Client: What is the target?

Consultant: An ArsR family transcriptional regulator from Hyphomicrobiales. Every structure, gain, loss and neutral effect discussed here is a computational estimate, not a measurement.

Client: The target sequence is: MNLGVDWEQVRRERARLVILRALAEQLNGSLDSSILEEVLPLSAIREDQPWIREQLKYLEKMDAIKLTVSESIMIATLTKRGRRHIDRDIAIEGVTRPPMLGE

The starting binder, a 68-residue miniprotein, is: MTQEERDIMRYNSNQPKLFVKNLRAGKFTVDELIEILRKVAANTEMDDPAEQAKAVALFRRELEKVAQ

This is the structural model for those sequences.
Amino acid sequence: MNLGVDWEQVRRERARLVILRALAEQLNGSLDSSILEEVLPLSAIREDQPWIREQLKYLEKMDAIKLTVSESIMIATLTKRGRRHIDRDIAIEGVTRPPMLGE
Amino acid sequence: MTQEERDIMRYNSNQPKLFVKNLRAGKFTVDELIEILRKVAANTEMDDPAEQAKAVALFRRELEKVAQ
């Protein structure tokens, strides 16, 4: 039922926001998927590489990031659309809205 | 390396350790890693081909030192 079933989706949506924010802190807007495994636990999200890569693929589908993939290397790069979500200019479906409303 | 060169390397890649690790492990060649760097740079919001070319040339030079 819907009572506790959505915790996994809430966790995915929060992780996606954390990922976008981490990318926005980089001068070139880019981080590799292996370093995201070290970033997410700072927000109490402890997941493995397959799980993180699934979030990256979702974010790419939503045009919030671009992915550069070569064998074991996966590098995410923040797009203008992803940055606008962080700035609360748009709301990307499946990504938590930034909590700071500026009020 | 000059400060400008350091700044260019930081701006276009903040993952130099990832590339050096993969090069030393024999997983990638210098040319393959440079192609990855070009693709990442093409995805960034700053689309300045001259700056991208400078960064690629500097990064190639550093990777070739490691490969030797």

Where does it sit?

Consultant: Mainly on the target's strands at S30–D32, K66–S70 and I73–T77, and on neighbouring loops. The binder meets them with its first two helices and the loop following each.

Client: Predict the consequence of Y11F for target engagement.

Consultant: Probably no change. Y11, in the binder's first helix, rests against target L27. Phenylalanine gives up that contact and makes a backbone hydrogen bond to target N28. The hydroxyl seems dispensable, but the starting design remains the reference.

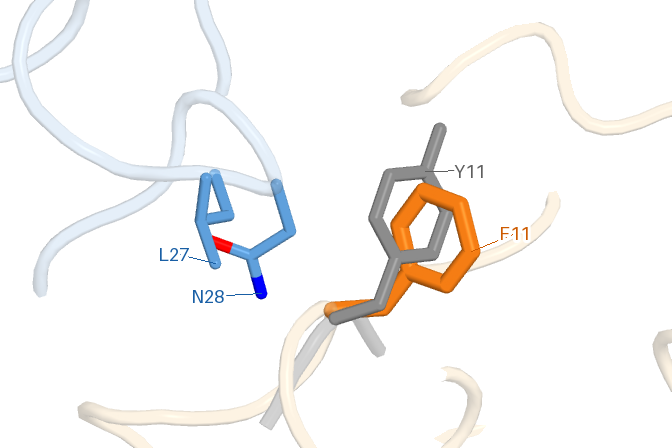
Y11F near target L27 and N28, with the old side chain gray, the new one orange and target residues blue. Dashes in these pictures mark polar contacts in a single prediction; the description keeps to bonds found in a majority of the models.

Client: What is the net effect of F19L on binding?

Consultant: A large predicted loss. F19, also in the first helix, lies against target I75. Leucine holds no lasting contact, though binder T44 now touches target N28. Being hydrophobic is apparently not enough here; the ring's size or shape may matter.

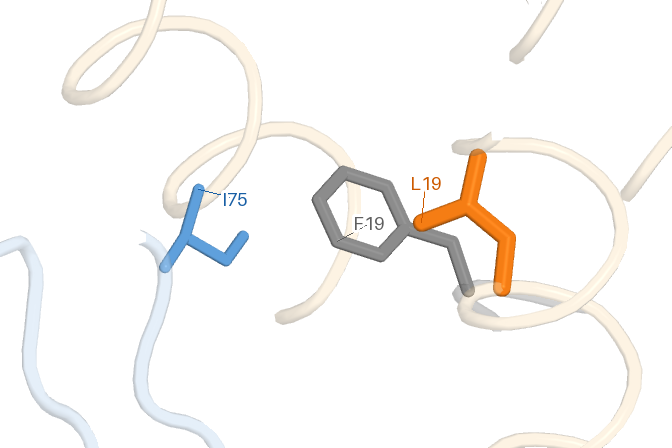
F19L beside target I75.

Client: Does N14H weaken the interaction?

Consultant: No, the modelled interaction is essentially unaffected, so the change is not kept. Histidine preserves this first-helix position's hydrogen bond to the backbone of target S30 and adds contact with S30 and L31, to no evident benefit.

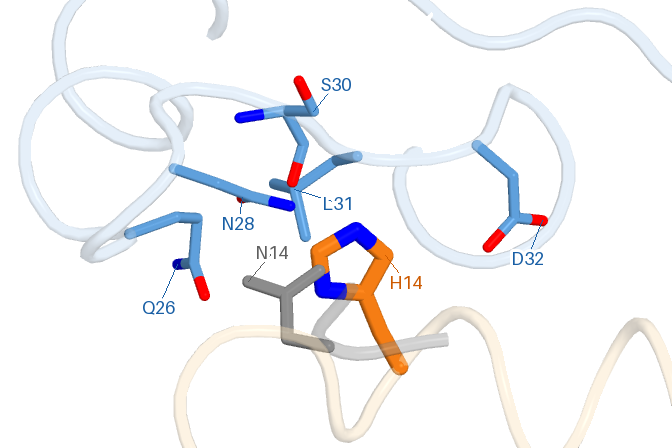
N14H among target N28, S30, L31 and D32.

Client: Does F19K strengthen or weaken the complex?

Consultant: It is predicted to weaken it greatly, leaving the binder without a reliable placement. A flexible, charged side chain is probably a poor substitute for the ring against hydrophobic target I75.

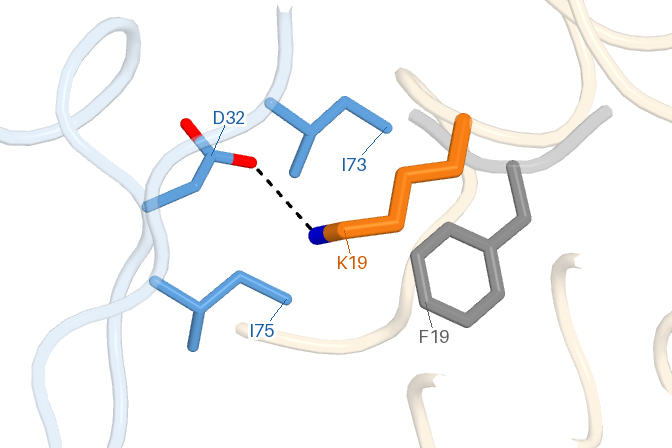
F19K near target D32, I73 and I75.

Client: Does the variant with Q15E, F28S and E45L weaken or strengthen the association?

Consultant: It weakens the computed association. In the first helix, Q15 hydrogen-bonds to target D32, whereas glutamate only grazes it, perhaps because like charges repel. In the following loop, serine loses F28's contacts with target S70 and I73, and binder N22 also leaves I73. After the second helix, leucine touches target T79 and K80 but lacks E45's hydrogen bond to the K80 backbone. No single change can be blamed.

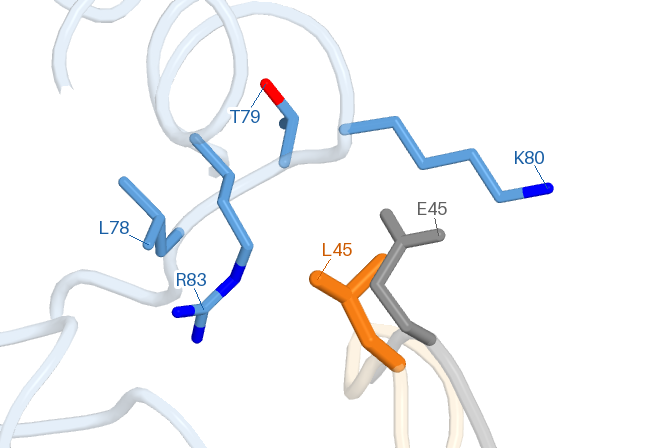
E45L near target T79, K80 and R83.

Client: How should Q15N alone affect engagement?

Consultant: Probably very little. The shorter amide has less contact with target D32 but still hydrogen-bonds to it, which may be sufficient. Binder T44 also touches target N28. The reference stays the same.

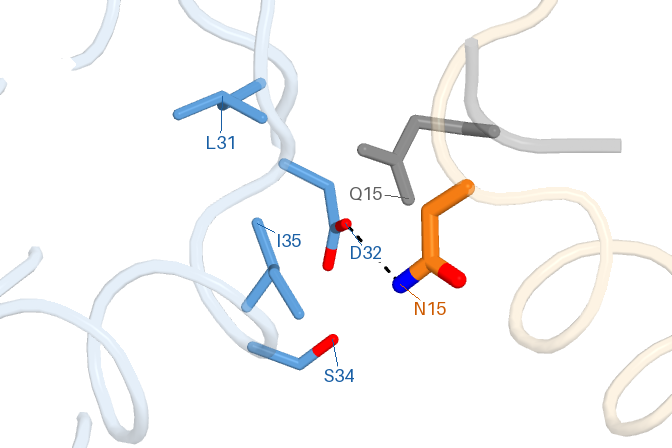
Q15N near target L31, D32, S34 and I35.

Client: What is the net effect of K39H?

Consultant: A large loss in predicted binding. K39, in the binder's second helix, leans on target T68; with histidine, no dependable arrangement of the complex emerges. Lysine's long, flexible chain may fit where a rigid ring cannot.

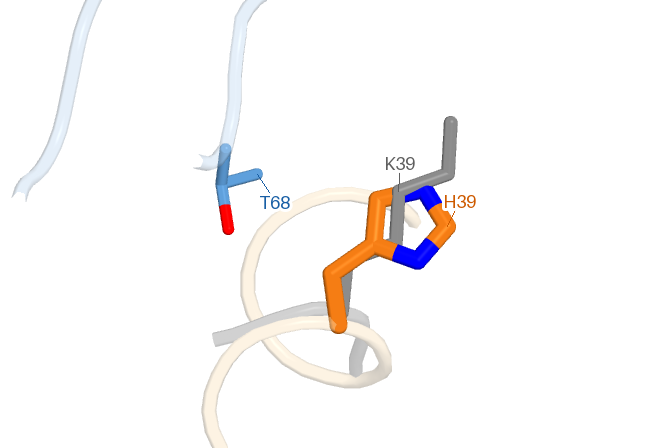
K39H beside target T68, with the variant overlaid on the earlier design's pose.

Client: Does N22H weaken the interaction?

Consultant: No, it is expected to stay about the same. Histidine retains this first-helix position's contact with target I73 and adds a hydrogen bond to S72, while binder T44 touches target N28. An exposed hydrogen bond may do little more than replace one to water. The change is not kept.

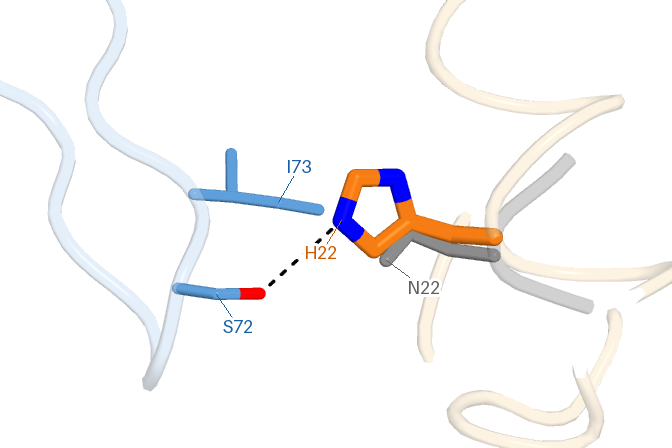
N22H beside target S72 and I73.

Client: Do N14K, F19R and E45D together strengthen or weaken the complex?

Consultant: They weaken it sharply in the prediction, and the binder's position becomes uncertain. The originals contact the target's S30 backbone, I75 and K80, respectively. Putting a charge at binder position 19 resembles F19K, making it a plausible but unproven cause.

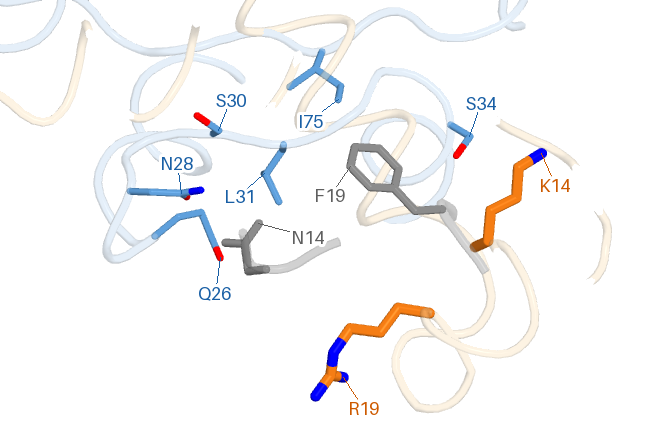
N14K and F19R near target N28, S30, L31 and I75, with the variant overlaid on the earlier design's pose.

Client: Does L33R weaken or strengthen the association?

Consultant: It greatly weakens the modelled association, with no trustworthy placement remaining. L33, in the second helix, only brushes target I73, so that contact hardly explains the loss. Leucine may instead support the binder's own hydrophobic core.

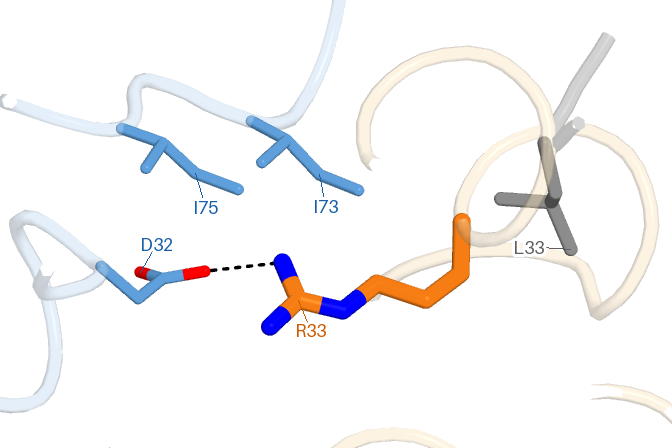
L33R near target D32, I73 and I75.

Client: Predict the consequence of N43E.

Consultant: Probably much weaker engagement, with no settled binding arrangement. N43, in the second helix, hydrogen-bonds to target T68 and nestles against K66 and T77. Glutamate might seem suited to K66, but it is longer, charged and unable to donate a hydrogen bond as the amide can.

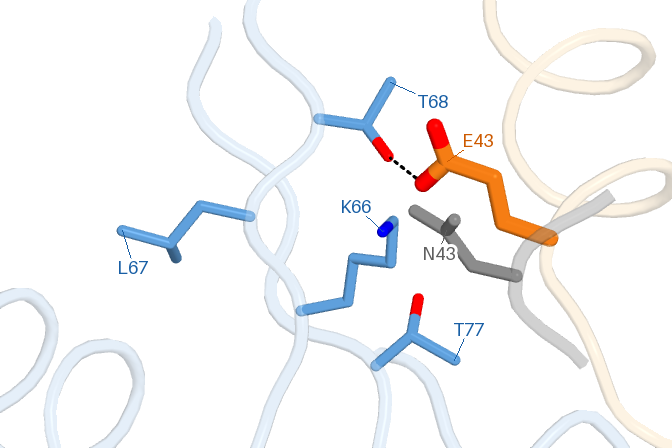
N43E among target K66, L67, T68 and T77.

Client: What is the net effect of Y11M, L18F and E45D?

Consultant: A predicted net loss. Methionine still touches target L27, and phenylalanine keeps first-helix L18's contacts with target D32 and I73. Aspartate stays against target K80 but loses the hydrogen bond to its backbone. That bond or a poorer fit could be responsible; this variant cannot separate them.

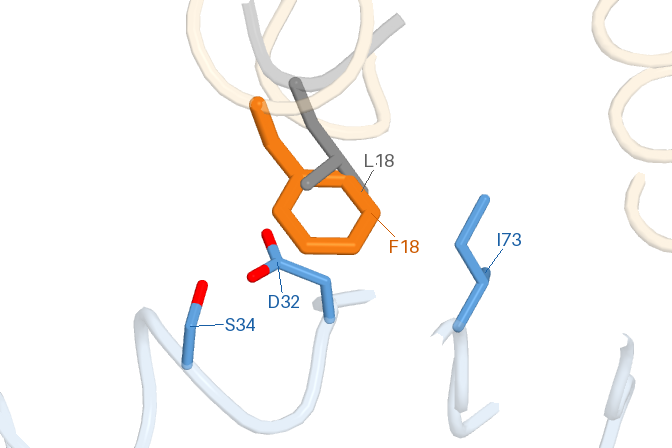
L18F near target D32, S34 and I73.

Client: Does F28K weaken the interaction?

Consultant: No, the predicted interaction tightens, and this variant becomes the reference. In the binder's loop, F28 lies against target S70 and I73. Lysine keeps the I73 contact, hydrogen-bonds to S70 and forms a salt bridge with target E71. Its hydrocarbon stem and charged tip seem to suit this mixed surface, even though binder I36 loses touch with I73.

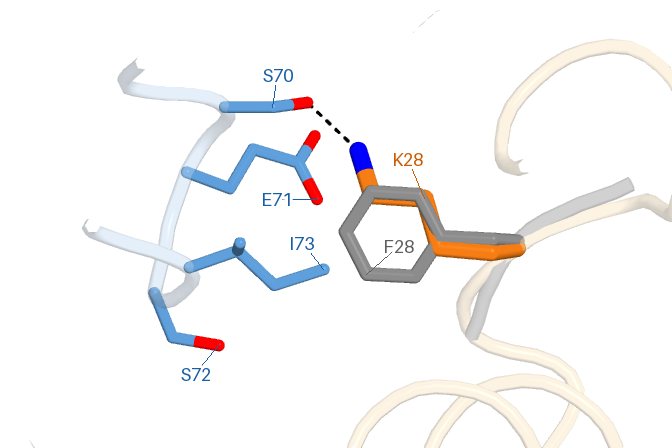
F28K among target S70, E71, S72 and I73.

Client: Do Q15S, L18M and F19A strengthen or weaken that complex?

Consultant: They are expected to weaken it. In this reference, Q15 touches target L31 and hydrogen-bonds to the D32 backbone; serine does neither. Methionine keeps L18's contact with target I73 but not D32, and alanine loses I75. Binder Y11 gains a backbone hydrogen bond to target N28, yet the first helix's thinner coverage probably matters more.

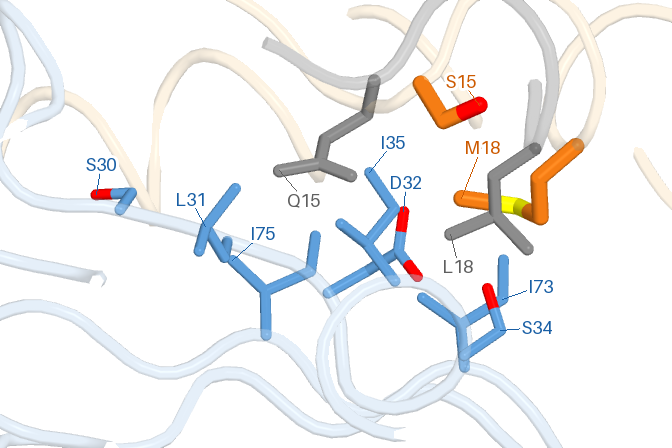
L18M and Q15S near target L31, D32, I73 and I75.

Client: Does the variant with N12F, K17T and E51L weaken or strengthen the association?

Consultant: It greatly strengthens the predicted association and becomes the reference, with K28 retained. Direct contacts do not explain this. In the first helix, position 12 only skims target N28 before and after, and position 17 makes no lasting contact; neither does 51 in the third helix.

Elsewhere, binder R10 meets target L27, Y11 forms a backbone hydrogen bond to target N28, and N14 trades its bond to the target's S30 backbone for contact with I35. The changes may stabilize the binder or shift its first helix, but none can be credited individually.

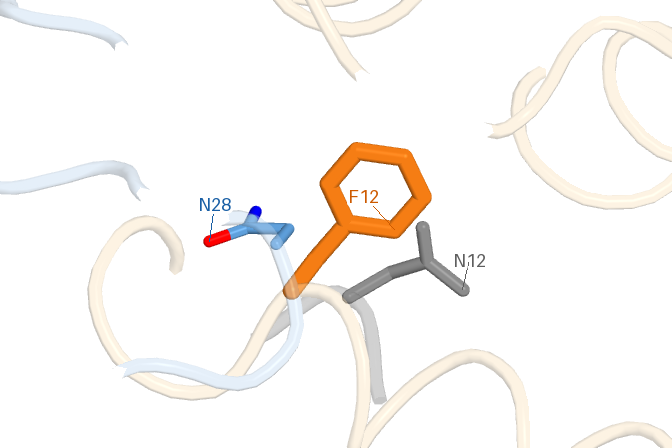
N12F beside target N28.

Client: What does L33S do to engagement?

Consultant: It probably weakens it greatly. Serine loses the faint contact with target I73, and binder N14 leaves target I35. With both a small polar residue and a large charged one faring badly, a structural role for this leucine looks likely.

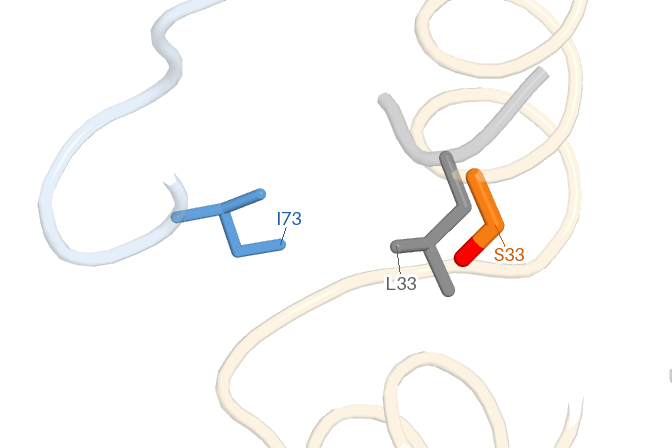
L33S near target I73.

Client: What is the net effect of N14W, Q15S and T44Y?

Consultant: A large computed loss. N14 hydrogen-bonds to target Q26 and touches L31 and I35; tryptophan instead bonds to N28 and lies against it, S30, L31 and I75. Serine loses Q15's hydrogen bond, which in this reference goes to target N28, and only grazes D32. T44, in the loop after the second helix, touches target N28; tyrosine also reaches L27, G29 and T77 and bonds to the L27 backbone.

Meanwhile, binder R10 loses target L27 and L18 loses I75. The bulky rings may displace useful contacts, although Q15S could also contribute.

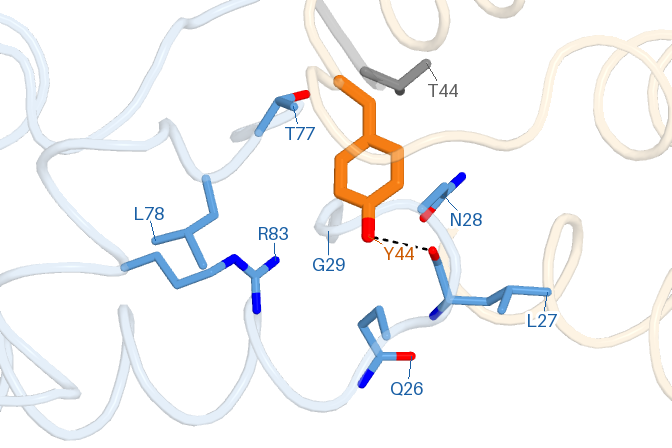
T44Y near target L27, N28, G29 and T77.

Client: Which design is best overall?

Consultant: The one carrying F28K with N12F, K17T and E51L. It is predicted to bind far better than the start, with a confidently modelled interface.

Its sequence is: MTQEERDIMRYFSNQPTLFVKNLRAGKKTVDELIEILRKVAANTEMDDPALQAKAVALFRRELEKVAQ

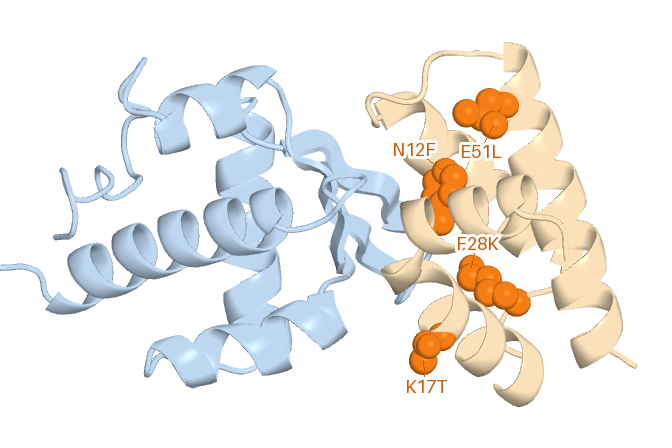
The final complex, with the target pale blue, the binder pale orange and side chains that differ from the start as orange spheres.

Client: What does this target want from a binder?

Consultant: The predictions favor hydrophobic cover for target I73 and I75, supplied by binder L18 and V40, surrounded by well-placed polar groups. At binder position 28, they favor a long, positive side chain that lies along target I73 and reaches S70 and E71. In the second helix, they favor flexible K39 and the small amide of N43 against target T68, with I36 beside S70.

In the first helix, binder R10 and Y11 cover target L27, while the amides of N14 and Q15 bond to target Q26 and N28. Earlier variants tolerate phenylalanine at 11, histidine at 14 or 22, and asparagine at 15.

The predictions also favor keeping F12, T17 and L51 as a set, and preserving F19 and L33, although none is a steady target contact in the final model. They argue against smaller or charged residues at 19, polar ones at 33, histidine at 39, glutamate at 43, and adding bulk merely to make more contacts.